Mutating a nanobody against a Chryseobacterium 2'-5' RNA ligase

The target was a 2'-5' RNA ligase from an unclassified Chryseobacterium, possibly just one domain of it.

Target sequence: MREFTEKDLYELAEKIEEFKAKNSQAIKQPHITIGYQGDIESTNYANQIANRLTESGNNIESIILFSSGNAEDHYSISSAPDNSILVEIFSEK

Starting nanobody, numbered sequentially along the chain: QVQLQESGGGLVQAGGSLTLSCAVSGLTSGIKITGWFRQAPGKEREFVAAINRSGYYTYYTDSVKGRFTISRDNAKNTVFLQMNSLKPEDTAVYYCAATTNPYLDAAYNPEVYGYWGQGTQVTVSS

Computed backbone of the complex, before any changes:
Amino acid sequence: MREFTEKDLYELAEKIEEFKAKNSQAIKQPHITIGYQGDIESTNYANQIANRLTESGNNIESIILFSSGNAEDHYSISSAPDNSILVEIFSEK
Amino acid sequence: QVQLQESGGGLVQAGGSLTLSCAVSGLTSGIKITGWFRQAPGKEREFVAAINRSGYYTYYTDSVKGRFTISRDNAKNTVFLQMNSLKPEDTAVYYCAATTNPYLDAAYNPEVYGYWGQGTQVTVSS
């Protein structure tokens, strides 16, 4: 099972801030939606990420089952339908 | 410190419609999901529908899909359940519930919800 480390948190936080800066007109909500693929490993990884982002002062509004994308990256960042930031967490393959 | 108050229940003929309302008040800032449950006499409380705070993500039990619609008006802190094509099997006490848990796919589980309304009776006659 993947561990979400302090280094991983720093990198994710930087990617979120870069995404906000590049997409300031699209992101109207200051909260994060987490999507994950529902297997045991990705659920555990999503829980770690949600906990660490919350401890860092982020607002996690929704965590949803989201079956899309490939496992090449651990996660991706995009706009959610509610104009929040979507962090989609992929299963390990 | 969260209060939920249901309204809109009543007696209706099969094929008819009702709209239930759930007014949410108190310290609501931590509430992530609001849902509806129902309990018929002699049966366990069952999940009906849930909606996240933004209103964009919804979840329904299979038996109500296409007939029931959950929605919300965040300006009024109110969640609605529009019930159409009602059947005698929909007869139950309907409960509004709220949780700080953001996991929408856990919303079916009543143990996830920390706040409950008093319930409103819906009776569908043939």

All structures and mutation effects here came from computation, and none was measured in the lab.

1. The first mutant put phenylalanine in place of both Ser54 and Tyr56 in the nanobody's CDR2, and computed binding went down. Ser54 had hydrogen-bonded to the target's Asp82, while Tyr56 only grazed target Pro81 and Asp82. The mutant gave no reliable pose. A greasy ring may have been a poor substitute for a small hydroxyl beside a carboxylate, but neither mutation was tested alone. The starting design remained the current lead.

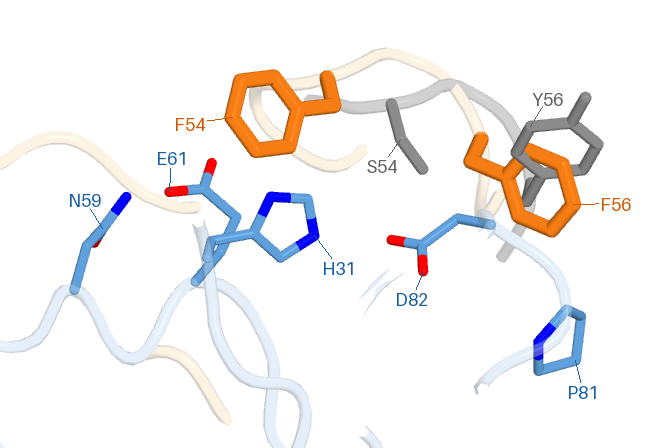
Phenylalanine in place of Ser54 and Tyr56 near target Glu61, Pro81 and Asp82, with old side chains gray, new ones orange and target residues blue. These views use one predicted model apiece and draw its polar contacts as dashes; the description keeps to bonds found in a majority of the models.

2. With leucine in place of Asn101, phenylalanine in place of Tyr103 and glycine in place of Asp105, all in CDR3, computed binding fell. Asn101 had made no lasting contact, but Tyr103 had rested against the target's Tyr36 and Ile63 and hydrogen-bonded to its Asn47. Asp105 had hydrogen-bonded to that same Tyr36, which glycine has no side chain to do. The model could not place this mutant confidently, and the blame could not be divided.

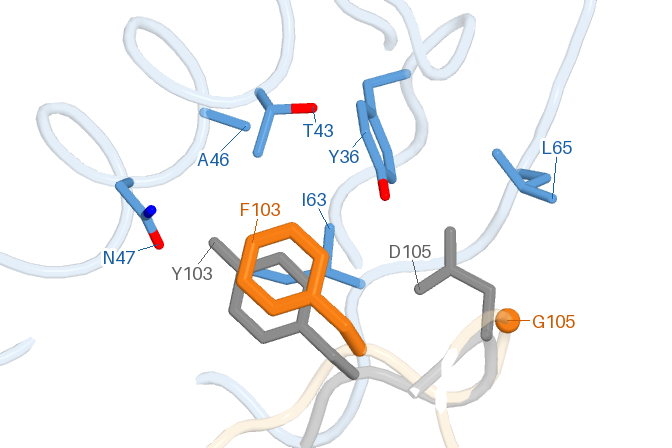
Phenylalanine in place of Tyr103 and glycine in place of Asp105, near target Tyr36, Asn47, Ile63 and Leu65.

3. Arginine in place of Pro102 in CDR3 sent computed binding up. Proline had lain against the target's Ser62 and Ile63. Arginine kept the backbone hydrogen bond to Ile63, packed against Ile60 and Ile63, and reached Thr54 on the target's helix with a new hydrogen bond. A long side chain with a polar tip seemed to suit this spot between strand and helix.

Elsewhere, the binder's Tyr56 gained a hydrogen bond to the backbone of target Pro81, and its Tyr103 met target Thr43. The gain came despite losing the binder's Arg53 salt bridge to target Glu61 and the hydrogen bonds from its Lys32 and Ser54 to target Ile60 and Asp82. This became the current lead.

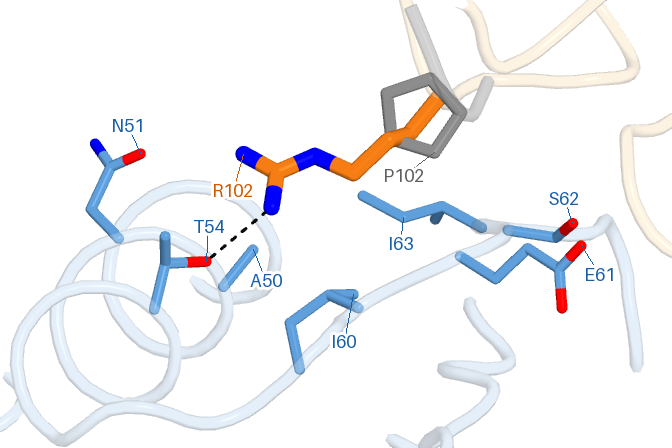
Arginine in place of Pro102, among target Thr54, Ile60, Ser62 and Ile63.

4. Proline in place of Asp105 drove computed binding down sharply. In the current lead, the aspartate hydrogen-bonded to the target's Tyr36 and nestled against both Tyr36 and Leu65. No dependable pose emerged with proline. Its side chain cannot form that hydrogen bond, and its rigid ring may also have disturbed the neighboring backbone pairing with the target's strand.

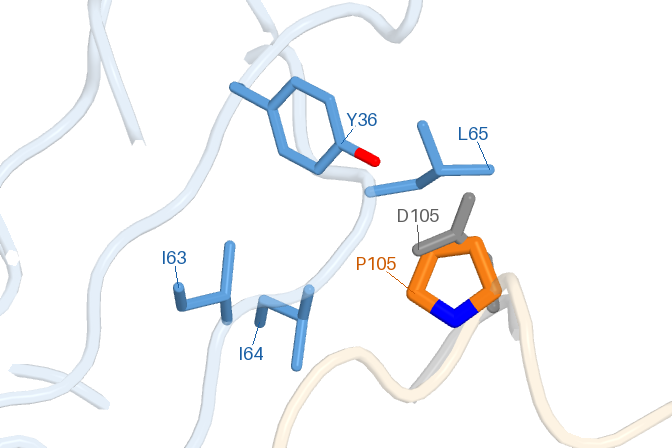
Proline in place of Asp105, beside target Tyr36, Ile63, Ile64 and Leu65.

5. Computed binding went down with aspartate in place of Tyr57, leucine in place of Arg102 and methionine in place of Leu104. Asp57 traded the ring's packing on target Ile64 for a hydrogen bond to target Ser62. Leu102 still lay along the strand but lost the bond to target Thr54, and Met104 kept contact with Ile64 but not Ser62. Both backbone bonds to target Ile63 survived, so the cost probably lay in the side chains, though no single one could be picked out.

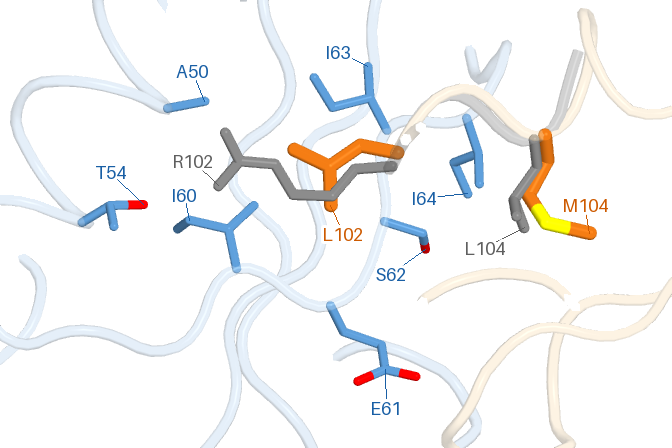
Leucine in place of Arg102 and methionine in place of Leu104, near target Thr54, Ile60 and Ser62 to Ile64.

6. Lysine in place of Arg53 in CDR2 left computed binding essentially unchanged. Both side chains leaned on the target's Glu61, and arginine's salt bridge was already gone in the current lead. Either long, positive residue apparently served, and the lead kept arginine.

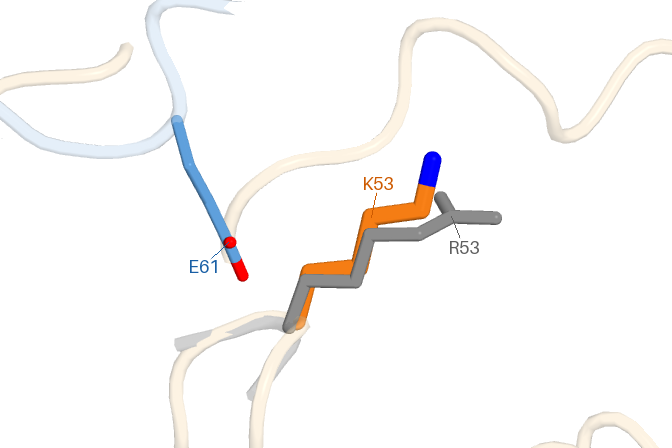
Lysine in place of Arg53, next to target Glu61.

7. Glutamate in place of Asp105 brought computed binding down. It kept the charge, the hydrogen bond to target Tyr36 and the contact with target Leu65, but no longer packed against Tyr36. The extra methylene may have made for a less snug fit.

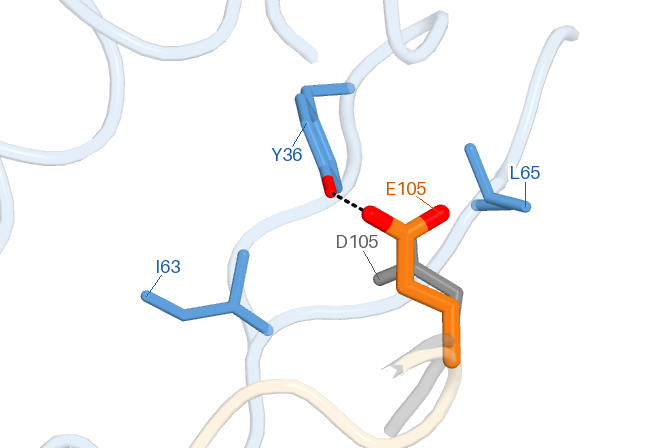
Glutamate in place of Asp105, with target Tyr36, Ile63 and Leu65.

8. Glutamate in place of Ala106 in CDR3 made no real difference to computed binding. Neither residue touched the target consistently, which probably explained why an added charge was tolerated right next to the sensitive position 105. The mutation was not kept.

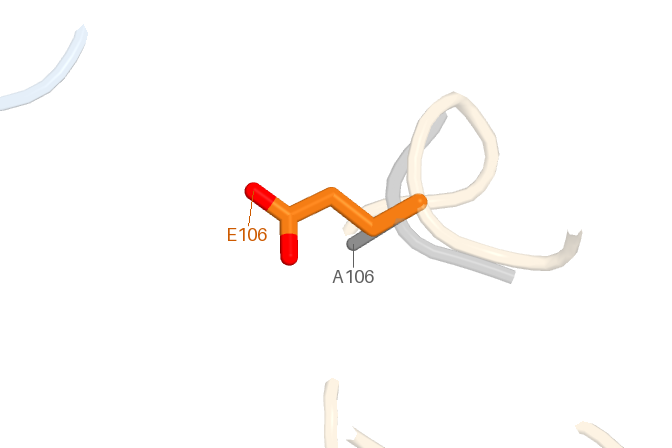
Glutamate in place of Ala106, with no target residue close enough to draw.

9. With tryptophan in place of Asp105, computed binding went far down. The small acid had sat against the target's Tyr36 and Leu65, whereas the tryptophan mutant had no trustworthy pose. The indole was probably too bulky for that space, and it could not accept a hydrogen bond the way a carboxylate does.

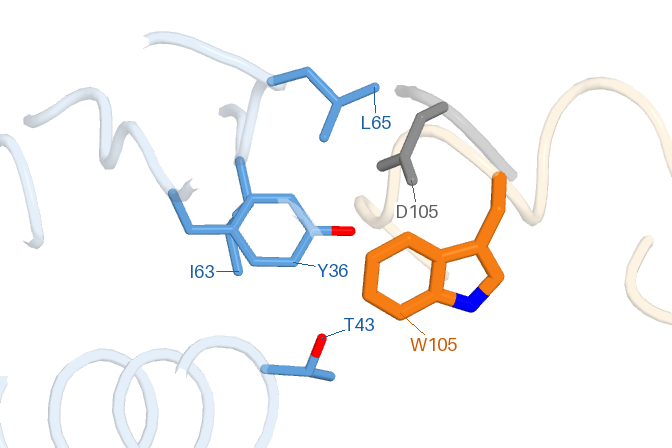
Tryptophan in place of Asp105, laid onto the current lead's pose near target Tyr36, Thr43, Ile63 and Leu65.

10. Lysine in place of Asn52 in CDR2, together with glutamine in place of Tyr103, produced a large drop in computed binding. Asn52 had hydrogen-bonded to the target's Ser62. Tyr103 had packed against target Tyr36, Thr43 and Ile63, with hydrogen bonds to Asn47 and the Thr43 backbone. The mutant's placement was uncertain. Glutamine lacks the ring's broad surface and lysine may have overshot Ser62, so either could have been responsible.

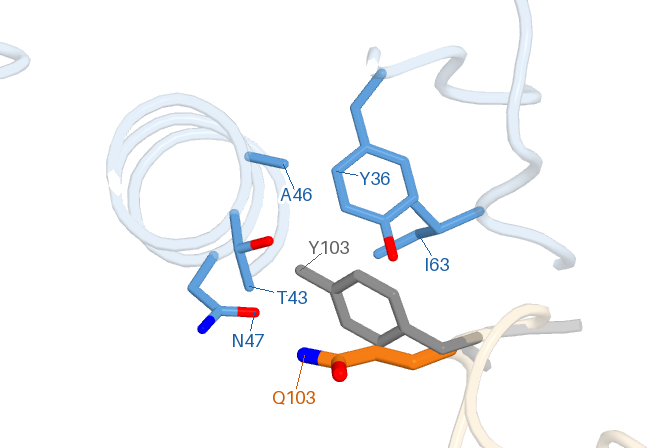
Glutamine in place of Tyr103, overlaid on the current lead's pose by target Tyr36, Thr43, Ala46, Asn47 and Ile63.

11. Computed binding went up with lysine in place of Arg53 and phenylalanine in place of Tyr103. Lys53 rested on target Glu61 as arginine had. Phe103 gave up both of the hydroxyl's hydrogen bonds, but added packing against target Ala46 and Asn47 to that with Tyr36, Thr43 and Ile63. Since Lys53 alone had been neutral, phenylalanine was the likely cause, perhaps because a plain ring settled better against the helix.

The binder's Arg102 also reached target Ala50 and its Ser54 bonded to target Glu61, while its Lys32 lost a hydrogen bond to target Asn59. Both mutations entered the current lead, which suggested that phenylalanine had not been the problem in mutant 2.

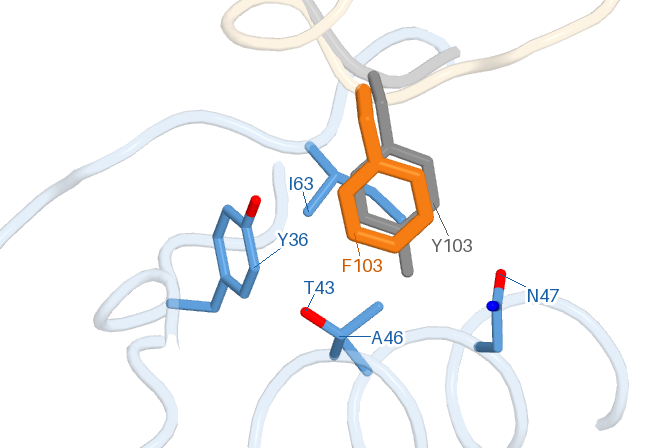
Phenylalanine in place of Tyr103, among target Tyr36, Thr43, Ala46, Asn47 and Ile63.

12. Leucine in place of Tyr56, serine in place of Tyr57 and threonine in place of Phe103 took computed binding steeply down. Tyr56 had covered the target's Pro81 and Asp82, Tyr57 its Ile64, and Phe103 the patch between its helix and strands. With all three rings gone, the model found no convincing pose. The smaller side chains presumably buried too little surface, though their separate costs were unknown.

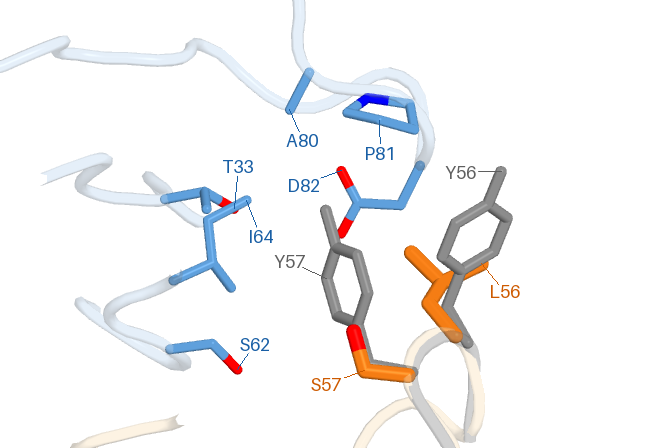
Leucine in place of Tyr56 and serine in place of Tyr57, laid onto the current lead's pose near target Ile64, Pro81 and Asp82.

13. The mutant with tryptophan in place of Tyr56 and leucine in place of Phe103 saw computed binding go down. Trp56 touched target Asp82 but lost both the packing and the hydrogen bond with Pro81. Leu103 kept target Tyr36 and Ile63 but no longer met Thr43, Ala46 or Asn47 on the helix. Either loss could have mattered, and the second suggested that being hydrophobic was not enough to span this site.

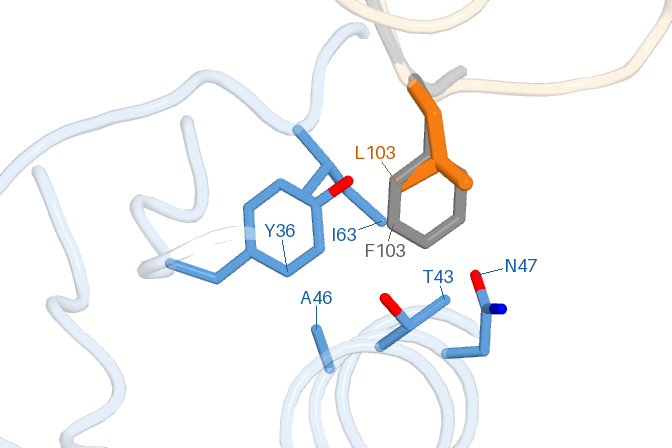
Leucine in place of Phe103, shown with target Tyr36, Thr43, Ala46, Asn47 and Ile63.

14. Computed binding held about level with glycine in place of Glu111 in CDR3. Neither residue made a persistent contact with the target. The hydrogen bond from the binder's Ser54 to target Glu61 disappeared at no evident cost, hinting that it contributed little. The current lead kept Glu111.

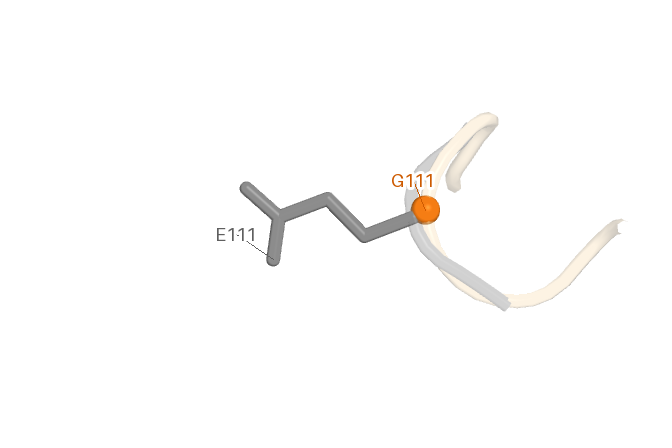
Glycine in place of Glu111, with no target residue near enough to show.

15. Phenylalanine in place of Tyr56 plus serine in place of Asp105 lowered computed binding. Phe56 still covered the target's Pro81 and Asp82 but had no hydroxyl for the Pro81 backbone. Ser105 kept the hydrogen bond to target Tyr36 and the contact with Leu65, yet lost the packing against Tyr36. The binder's Lys32 regained its bond to target Asn59, which apparently did not make up for these losses.

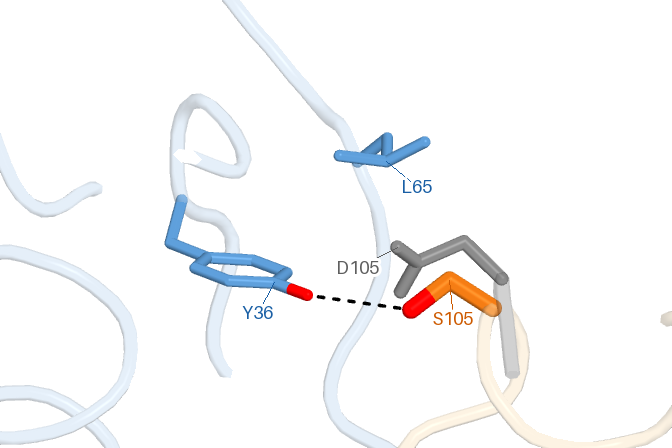
Serine in place of Asp105, beside target Tyr36 and Leu65.

16. Isoleucine in place of Tyr57 and tyrosine in place of Phe103 pushed computed binding a long way down. Tyr57 had lain on the target's Ile64 and Phe103 against its helix, and the mutant could not be docked with confidence. Earlier leads had held a pose with Tyr103, so suspicion fell mainly on the branched isoleucine as a poor stand-in for a flat ring, although it was never tested alone.

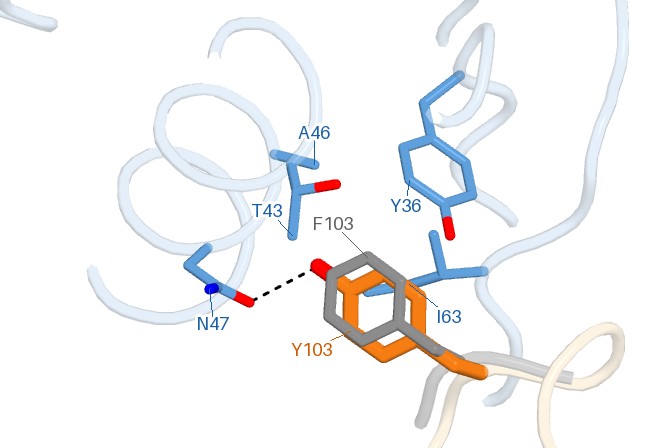
Tyrosine in place of Phe103, near target Tyr36, Thr43, Ala46, Asn47 and Ile63.

17. With tyrosine in place of Asn101, glutamate in place of Ala106 and isoleucine in place of Val112, computed binding went up. None of these CDR3 positions touched the target steadily before or after, so the contacts did not explain the gain. An effect on the loop's own shape was possible, and Glu106 alone had been neutral in an earlier lead. All three were carried into the current lead.

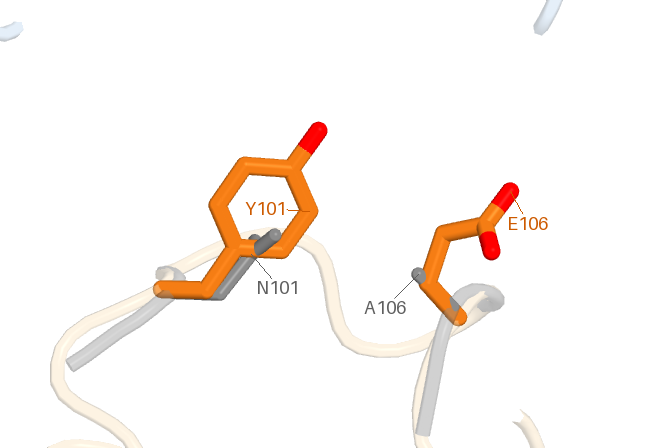
Tyrosine in place of Asn101 and glutamate in place of Ala106, with no target residue within drawing range.

18. Glutamate in place of Asp105, now on this new background, again moved computed binding down. This time it kept the hydrogen bond to target Tyr36 and the packing against both Tyr36 and Leu65, so lost contact with Tyr36 could not be the general explanation. The binder's Phe103 lost touch with target Ala46, while its Lys32 regained target Asn59. The longer side chain may have nudged the loop, but the contacts gave no clear answer.

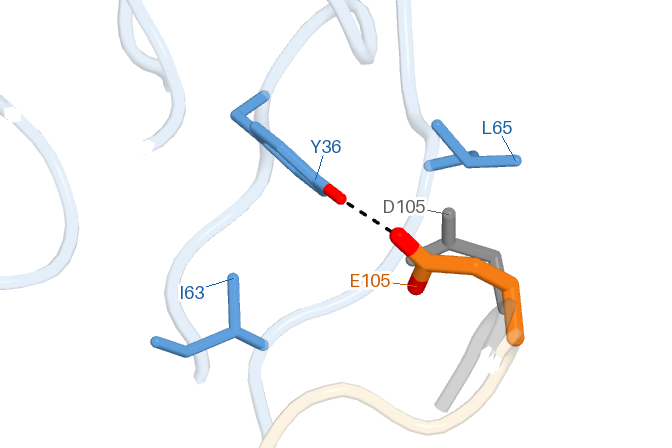
Glutamate in place of Asp105, next to target Tyr36, Ile63 and Leu65.

The best design overall was mutant 17, which differed from the start by Lys53, Tyr101, Arg102, Phe103, Glu106 and Ile112. Its computed binding was far above the starting design's, although the modelled interface was only moderately confident.

Final sequence: QVQLQESGGGLVQAGGSLTLSCAVSGLTSGIKITGWFRQAPGKEREFVAAINKSGYYTYYTDSVKGRFTISRDNAKNTVFLQMNSLKPEDTAVYYCAATTYRFLDEAYNPEIYGYWGQGTQVTVSS

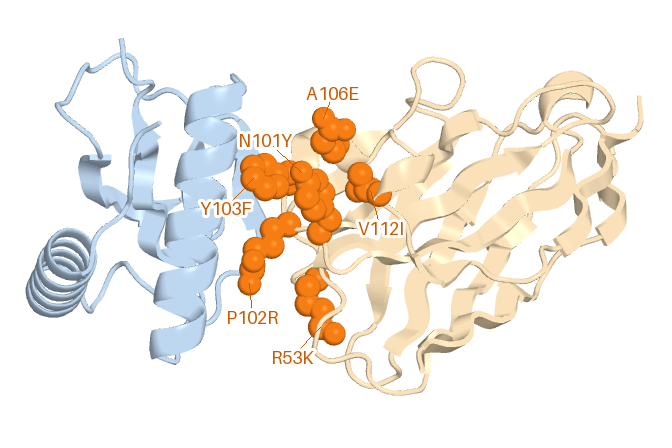
The final complex, with the target pale blue, the binder pale orange and side chains that differ from the start as orange spheres.

The predictions favored a binder whose CDR3 positions 102 to 105 carried the interface, with the backbones of 102 and 104 hydrogen-bonded to the target's Ile63. At 102 they favored arginine, long enough to pack along target Ile60 and reach Thr54. At 103 they favored phenylalanine, bridging target Tyr36 and Ile63 to the helix at Thr43, Ala46 and Asn47. Leucine at 104 covered target Ser62 and Ile64. At 105 they favored a short acid against target Tyr36 and Leu65: glutamate, proline and tryptophan each lowered computed binding on their own, as did mutants containing glycine or serine there.

In CDR2, the favored designs kept Asn52 bonded to target Ser62, Tyr56 on target Pro81 and Asp82, and Tyr57 on target Ile64, though these positions were only ever changed alongside others. Lysine or arginine at 53 served equally beside target Glu61, which the binder's Lys32 in CDR1 also touched. Positions 106 and 111 tolerated the changes tried. The predictions argued mainly against replacing Asp105 and against giving up the aromatic rings at 56, 57 and 103.